# Nanobody substitutions against a TfoX N-terminal domain-containing protein

How does a binder grip a surface where acidic side chains, which are costly to strip of water, lie beside nonpolar ones, which favor burial? This largely helical site on a TfoX N-terminal domain-containing protein poses that problem. Every structure and outcome here is predicted, and none is measured.

Target sequence: MSVSDDEIAHVYEVFDAIGGLSHRKMMGGASFYCEGQIFAILSSDGRIFLKAKGPFAESLAAEGSTKFEMEGGRGMHYWTLPDAALDDPDLAADWGRRALAAL

Starting nanobody: QVQLVETGGGLVQPGGSLRLSCTASGFTFDEYLMNWVRQAPGKGLEWLSLITASGNSTSYADSVKGRFTISRDNAKNTLYLQMNSLQPDDTAVYFCARRSRFGRGGRRYSGSHWGQGTQVTVSS

Predicted complex (target, then binder):
Amino acid sequence: MSVSDDEIAHVYEVFDAIGGLSHRKMMGGASFYCEGQIFAILSSDGRIFLKAKGPFAESLAAEGSTKFEMEGGRGMHYWTLPDAALDDPDLAADWGRRALAAL
Amino acid sequence: QVQLVETGGGLVQPGGSLRLSCTASGFTFDEYLMNWVRQAPGKGLEWLSLITASGNSTSYADSVKGRFTISRDNAKNTLYLQMNSLQPDDTAVYFCARRSRFGRGGRRYSGSHWGQGTQVTVSS
């Protein structure tokens, strides 16, 4: 099952304040970039994840974020965008900028 | 009430260019992500492009990438589509569309709105 154009547009709205966004569809989901740097993904079930490891991932975990799990046992460095940010574009942009700064 | 009015369509030869405009009224234009879609004769709707409310990000369908450019002027409540290198397969009615906003506390306005469309015909 693949994500819809509406779901992709939603991610652009969520992170609008960052600017320079682009995406690539893949494997039923999409990856999102800011000026060529991958920072987020949209999974096939419609959830938004930020690229995160180390202290930044711990900050996301403290907000209730969970790690994206892939078949094959290797964890990816992606954690869900905190629920509060899904309906607060300024908060979403803050999290997204922090993800970009932690790259 | 929400209104979207497309203009700028017409007859053009293959390889030609057109610029479509969409004038918005009845809502706060600069708060909405906007889209262009088209419907060719006997076919369904094809999404073409989006531009975020601020204009900071755009995206395009593969079929038009590199040939079409979406832009907006929030001071004039107007959305644009510059179409270059037009081919007969681009013949369609072109619509601008407002996307619903999500994710604010309290009730939020939702629902898609479409313009009336403007005909683009690419023919020798």

Numbering is sequential along each chain and follows no antibody scheme. Each candidate makes one substitution in the template, the best design so far.

## L50→I

Binder L50, in CDR2, rests against target A9 and Y12. With isoleucine, the predicted hold is looser than the template's. No reliable pose emerges, but branching nearer the backbone may spoil the fit.

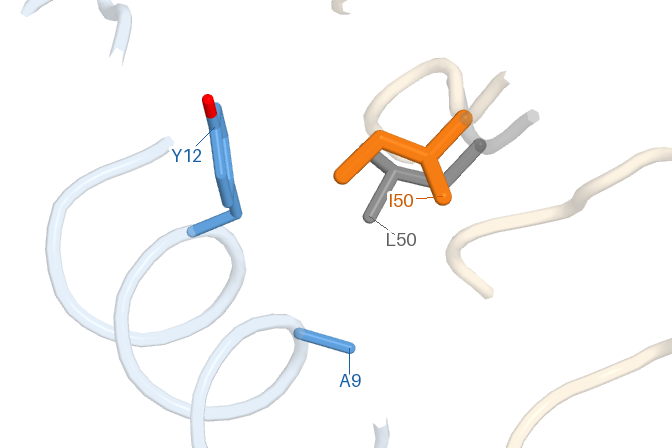
L50→I beside target A9 and Y12, with the old side chain gray, the new one orange and target residues blue. These views use one predicted model apiece and draw its polar contacts as dashes; the text follows the consensus of the predictions, so the two can differ.

## L33→N

Binder L33, in CDR1, contacts target A9 and E13. Predicted affinity worsens sharply with asparagine. The binding geometry is uncertain, though a polar amide is plausibly a poor replacement for leucine's hydrocarbon.

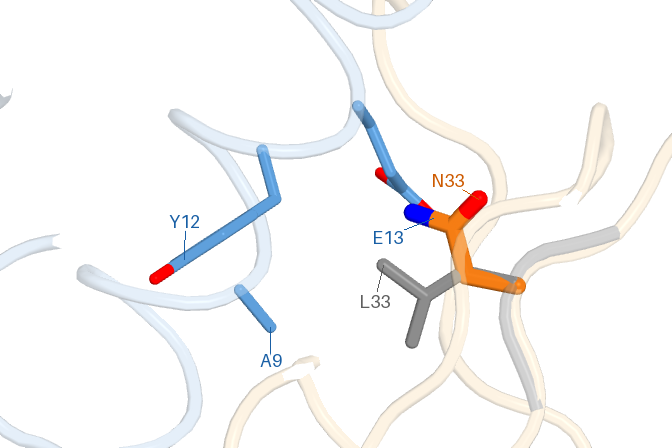
L33→N laid onto the template's pose, with target A9, Y12 and E13.

## L50→N

Asparagine now replaces the binder leucine that meets target A9 and Y12. Binding is expected to fall steeply. The candidate cannot be placed reliably, but taken with isoleucine it suggests that both shape and nonpolar character matter here.

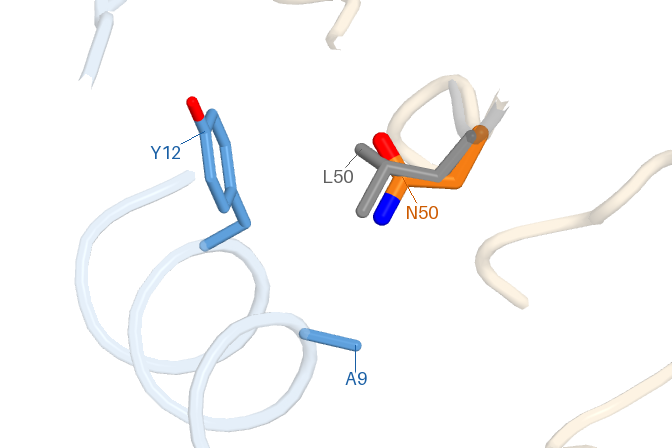
L50→N laid onto the template's pose, with target A9 and Y12.

## S54→N

Binder S54, in CDR2, hydrogen-bonds to target D16 through both backbone and side chain. With asparagine, predicted recognition is far poorer than the template's. No dependable pose results; perhaps only a small side chain lets the loop approach the carboxylate.

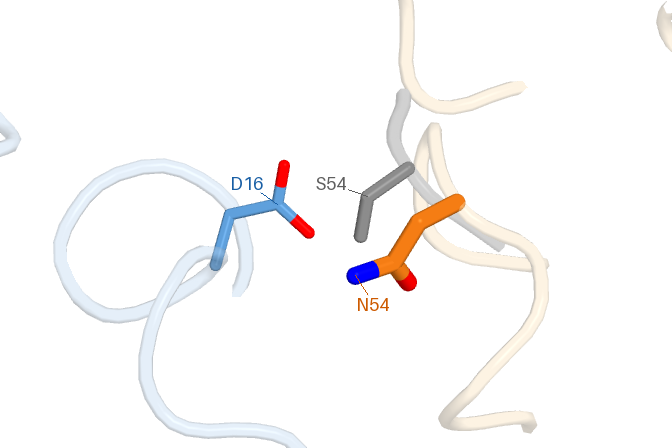
S54→N beside target D16.

## L33→M

Methionine replaces the binder leucine lying against target A9 and E13. The modelled hold is looser, though the loss is smaller than with asparagine. Its contacts are unresolved, but nonpolar character alone seems insufficient without leucine's shape.

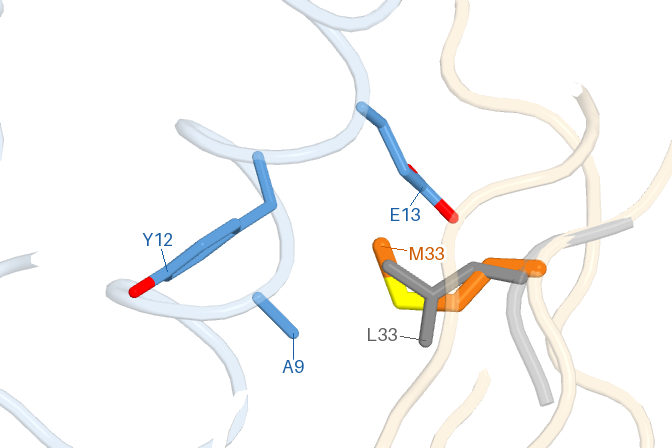
L33→M beside target A9, Y12 and E13.

## T52→R

Binder T52, in CDR2, sits against target Y12 and D16 and hydrogen-bonds to the latter. Computed affinity worsens greatly with arginine, and no trustworthy pose emerges. Although its charge complements the aspartate, arginine is probably too large for this space.

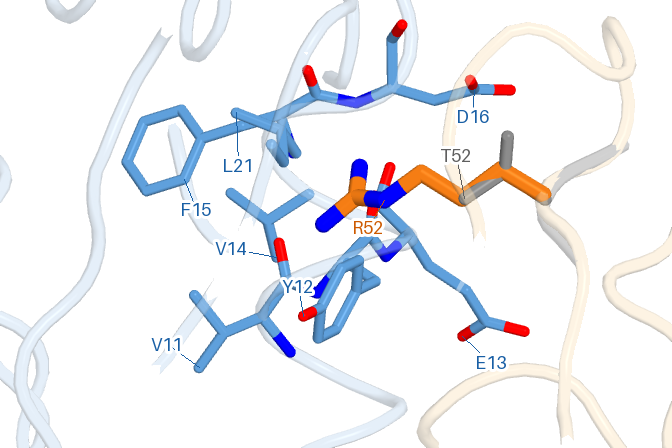
T52→R laid onto the template's pose, with target residues including Y12, D16 and L21.

## R104→H

Binder R104, in CDR3, only grazes target D87. With histidine, binding is expected to stay about level, and the template is unchanged. Histidine grazes the same residue, so little appears to be gained or lost.

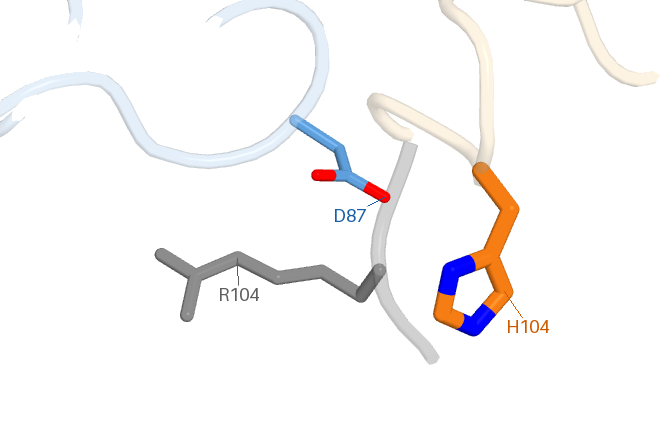
R104→H near target D87, with the template laid onto the new pose.

## G103→R

Binder G103, in CDR3, brushes target L86 and D87. With arginine, predicted recognition improves, and this candidate becomes the template. R103 has no persistent target partner, so contacts do not explain the gain. General attraction to the acidic surface is one possibility.

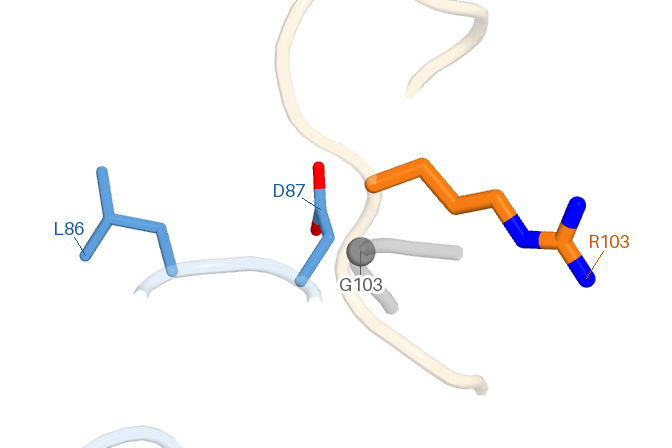
G103→R near target L86 and D87.

## S57→I

Binder S57, in CDR2, nestles against target Y12 and L21 and hydrogen-bonds to the L21 backbone. With isoleucine, the predicted hold is far looser than the template's. The pose is uncertain, but losing the hydroxyl and adding bulk could both contribute.

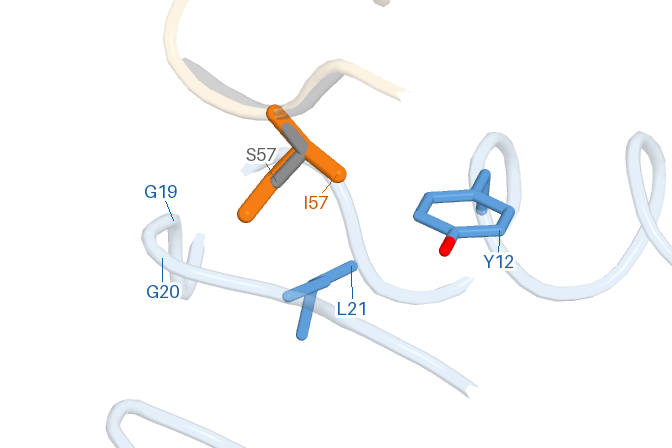
S57→I laid onto the template's pose, with target Y12, G19, G20 and L21.

## S59→D

Binder S59, in CDR2, leans on target Y12. Predicted affinity worsens with aspartate. The contact survives, so the cost may come from placing a negative charge against an aromatic ring on an acidic target.

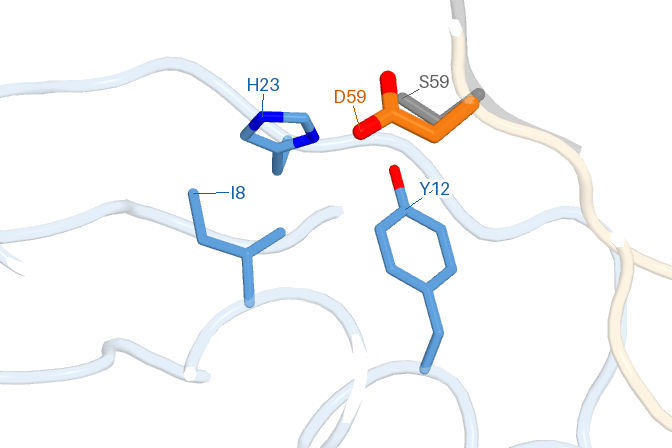
S59→D beside target I8, Y12 and H23.

## S100→D

Binder S100, in CDR3, makes no lasting contact with the target. With aspartate, binding is expected to rise greatly, and the substitution joins R103 in the template.

D100 itself only skims target E13. Elsewhere, binder F102 gains a backbone hydrogen bond to target E13 and contact with L86, while binder S57 gains a hydrogen bond to the target's G20 backbone. The benefit is probably indirect, with aspartate perhaps organizing the arginine-rich loop.

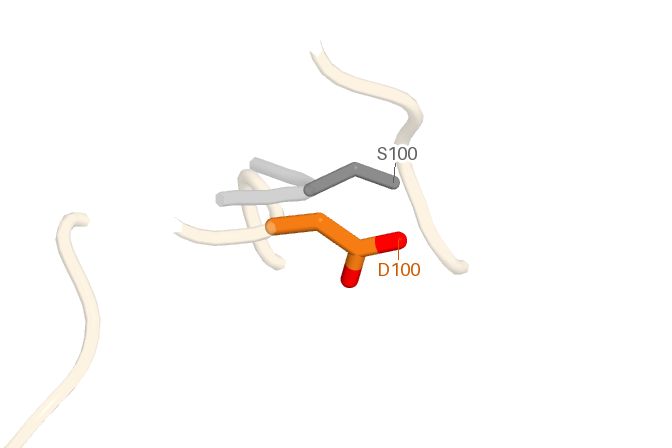
S100→D, with no target residue close enough to draw.

## R99→Y

Binder R99, in CDR3, forms salt bridges with target D6 and E13 and lies along A9 and H10. With tyrosine, predicted recognition is far poorer.

The ring contacts target A9, H10 and E13 but cannot form salt bridges. Binder F102 also loses its contacts with target H10, E13 and L86. New contacts from binder R101, R103 and R108 apparently cannot make up for these losses.

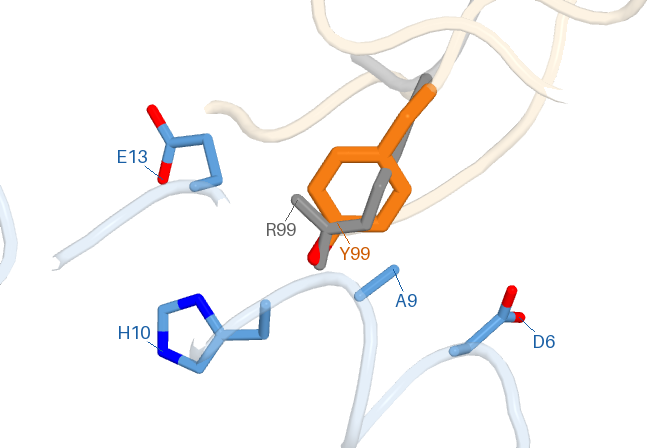
R99→Y beside target D6, A9, H10 and E13.

## S54→Y

Tyrosine replaces the binder serine that hydrogen-bonds to target D16. The computed hold is much looser than the template's. Y54 makes only glancing contact with that aspartate; binder N56 gains contact with target G19, while binder R104 leaves target A84. As with asparagine, a larger side chain seems unable to reproduce serine's close hydrogen bonding.

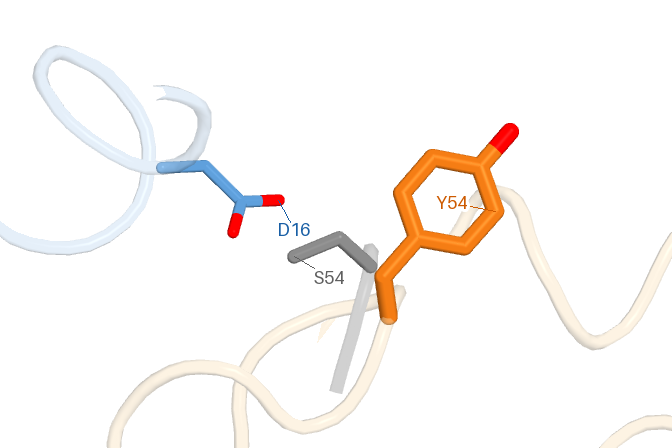
S54→Y beside target D16.

## L33→T

In this template, binder L33 touches target A9, Y12 and E13. Predicted affinity worsens sharply with threonine.

T33 retains only target E13, to which it now hydrogen-bonds. Binder N56 and R99 gain contacts, while S57, F102 and R104 lose some. Together with asparagine and methionine, this suggests that leucine's reach and nonpolar shape count for more than an added hydrogen bond.

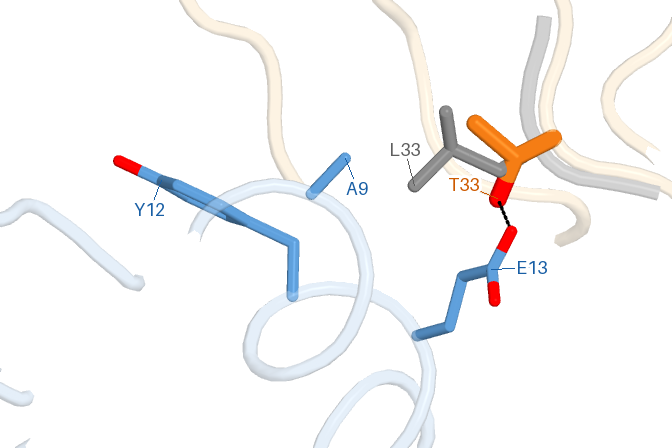
L33→T beside target A9, Y12 and E13.

## T58→D

Binder T58, in CDR2, lightly touches target Y12 and L21. With aspartate, binding is expected to hold roughly steady, so the template keeps threonine. The contacts remain marginal, which may explain why the charge is tolerated here but not at position 59.

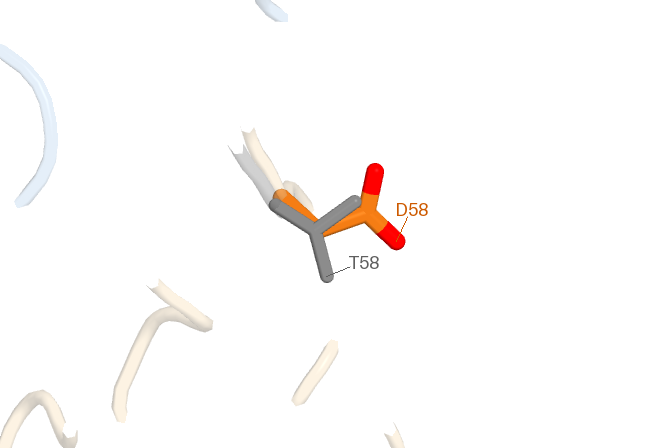
T58→D, with no target residue near enough to draw.

## R104→M

Binder R104 now lies against target D83, A84, L86 and D87. It hydrogen-bonds to the D83 backbone and engages D87 through a salt bridge and its own backbone. With methionine, predicted recognition about equals that of the template, which is retained.

M104 has no stable target contact, and binder F102 loses contacts too. However, binder R101, R103 and R108 gain salt bridges to target E13, D87 and D83, respectively. Neighboring arginines may therefore compensate.

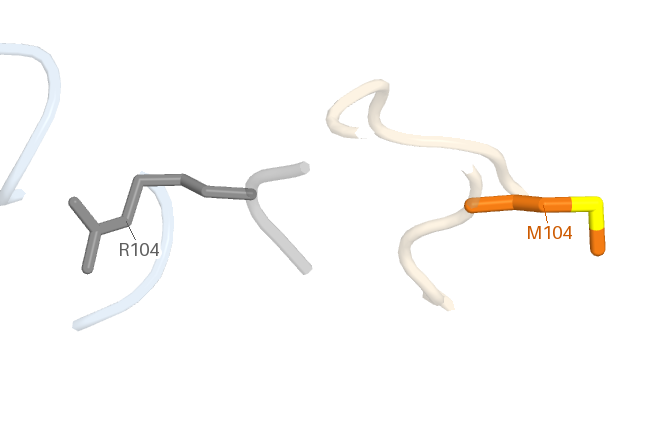
R104→M, with the template laid onto the new pose and no target residue close enough to draw.

## G111→I

Binder G111, in CDR3, has no consistent target partner. With isoleucine, the predicted hold is firmer, and the substitution is carried forward.

I111 just brushes target D6, but binder Y109 gains contact with target D6 and A9, and binder F102 with target D87. Meanwhile, binder L33 leaves target A9, and binder R99 loses target H10 and the E13 salt bridge. Replacing a flexible glycine may favor a loop shape that fits better overall.

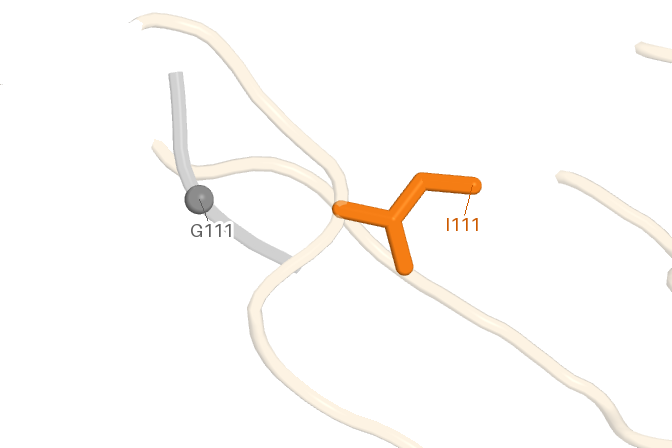
G111→I, with the template laid onto the new pose and no target residue near enough to draw.

## The resulting design

The best design combines S100→D, G103→R and G111→I. It is predicted to bind far better than the start, with a confidently modelled interface.

Final sequence: QVQLVETGGGLVQPGGSLRLSCTASGFTFDEYLMNWVRQAPGKGLEWLSLITASGNSTSYADSVKGRFTISRDNAKNTLYLQMNSLQPDDTAVYFCARRDRFRRGGRRYSISHWGQGTQVTVSS

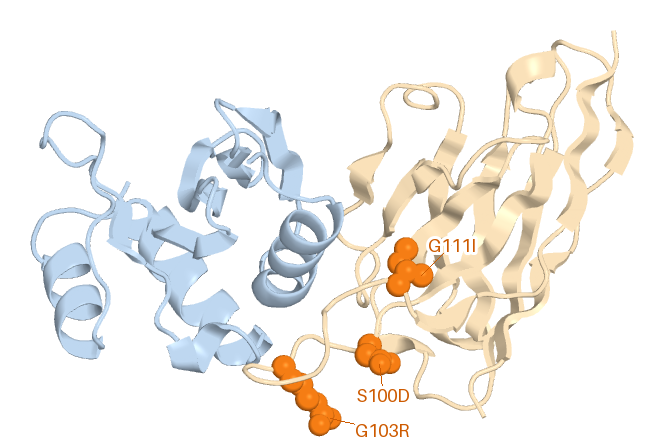
The final complex, with the target pale blue, the binder pale orange and the side chains that differ from the start as orange spheres.

## What this target wants from a binder

Around target A9, Y12 and E13, the predictions favor leucine at binder positions 33 and 50. They also favor small hydroxyl-bearing residues in CDR2: binder T52 and S54 for target D16, and binder S57 for the target backbone at G20 and L21.

In CDR3, the favored arrangement pairs binder R99 with target D6. Binder F102 lays its ring against target H10, L86 and D87, and binder Y109 covers target D6, A9, H10 and E13. Binder R104 engages target D83 and D87 but appears replaceable. D100, R103 and I111 are favored in this loop despite little direct contact, possibly through its shape and charge.

The predictions argue against polar or reshaped replacements for the leucines, bulk at binder positions 52, 54 and 57, aspartate at 59, and trading the charge at 99 for an aromatic ring.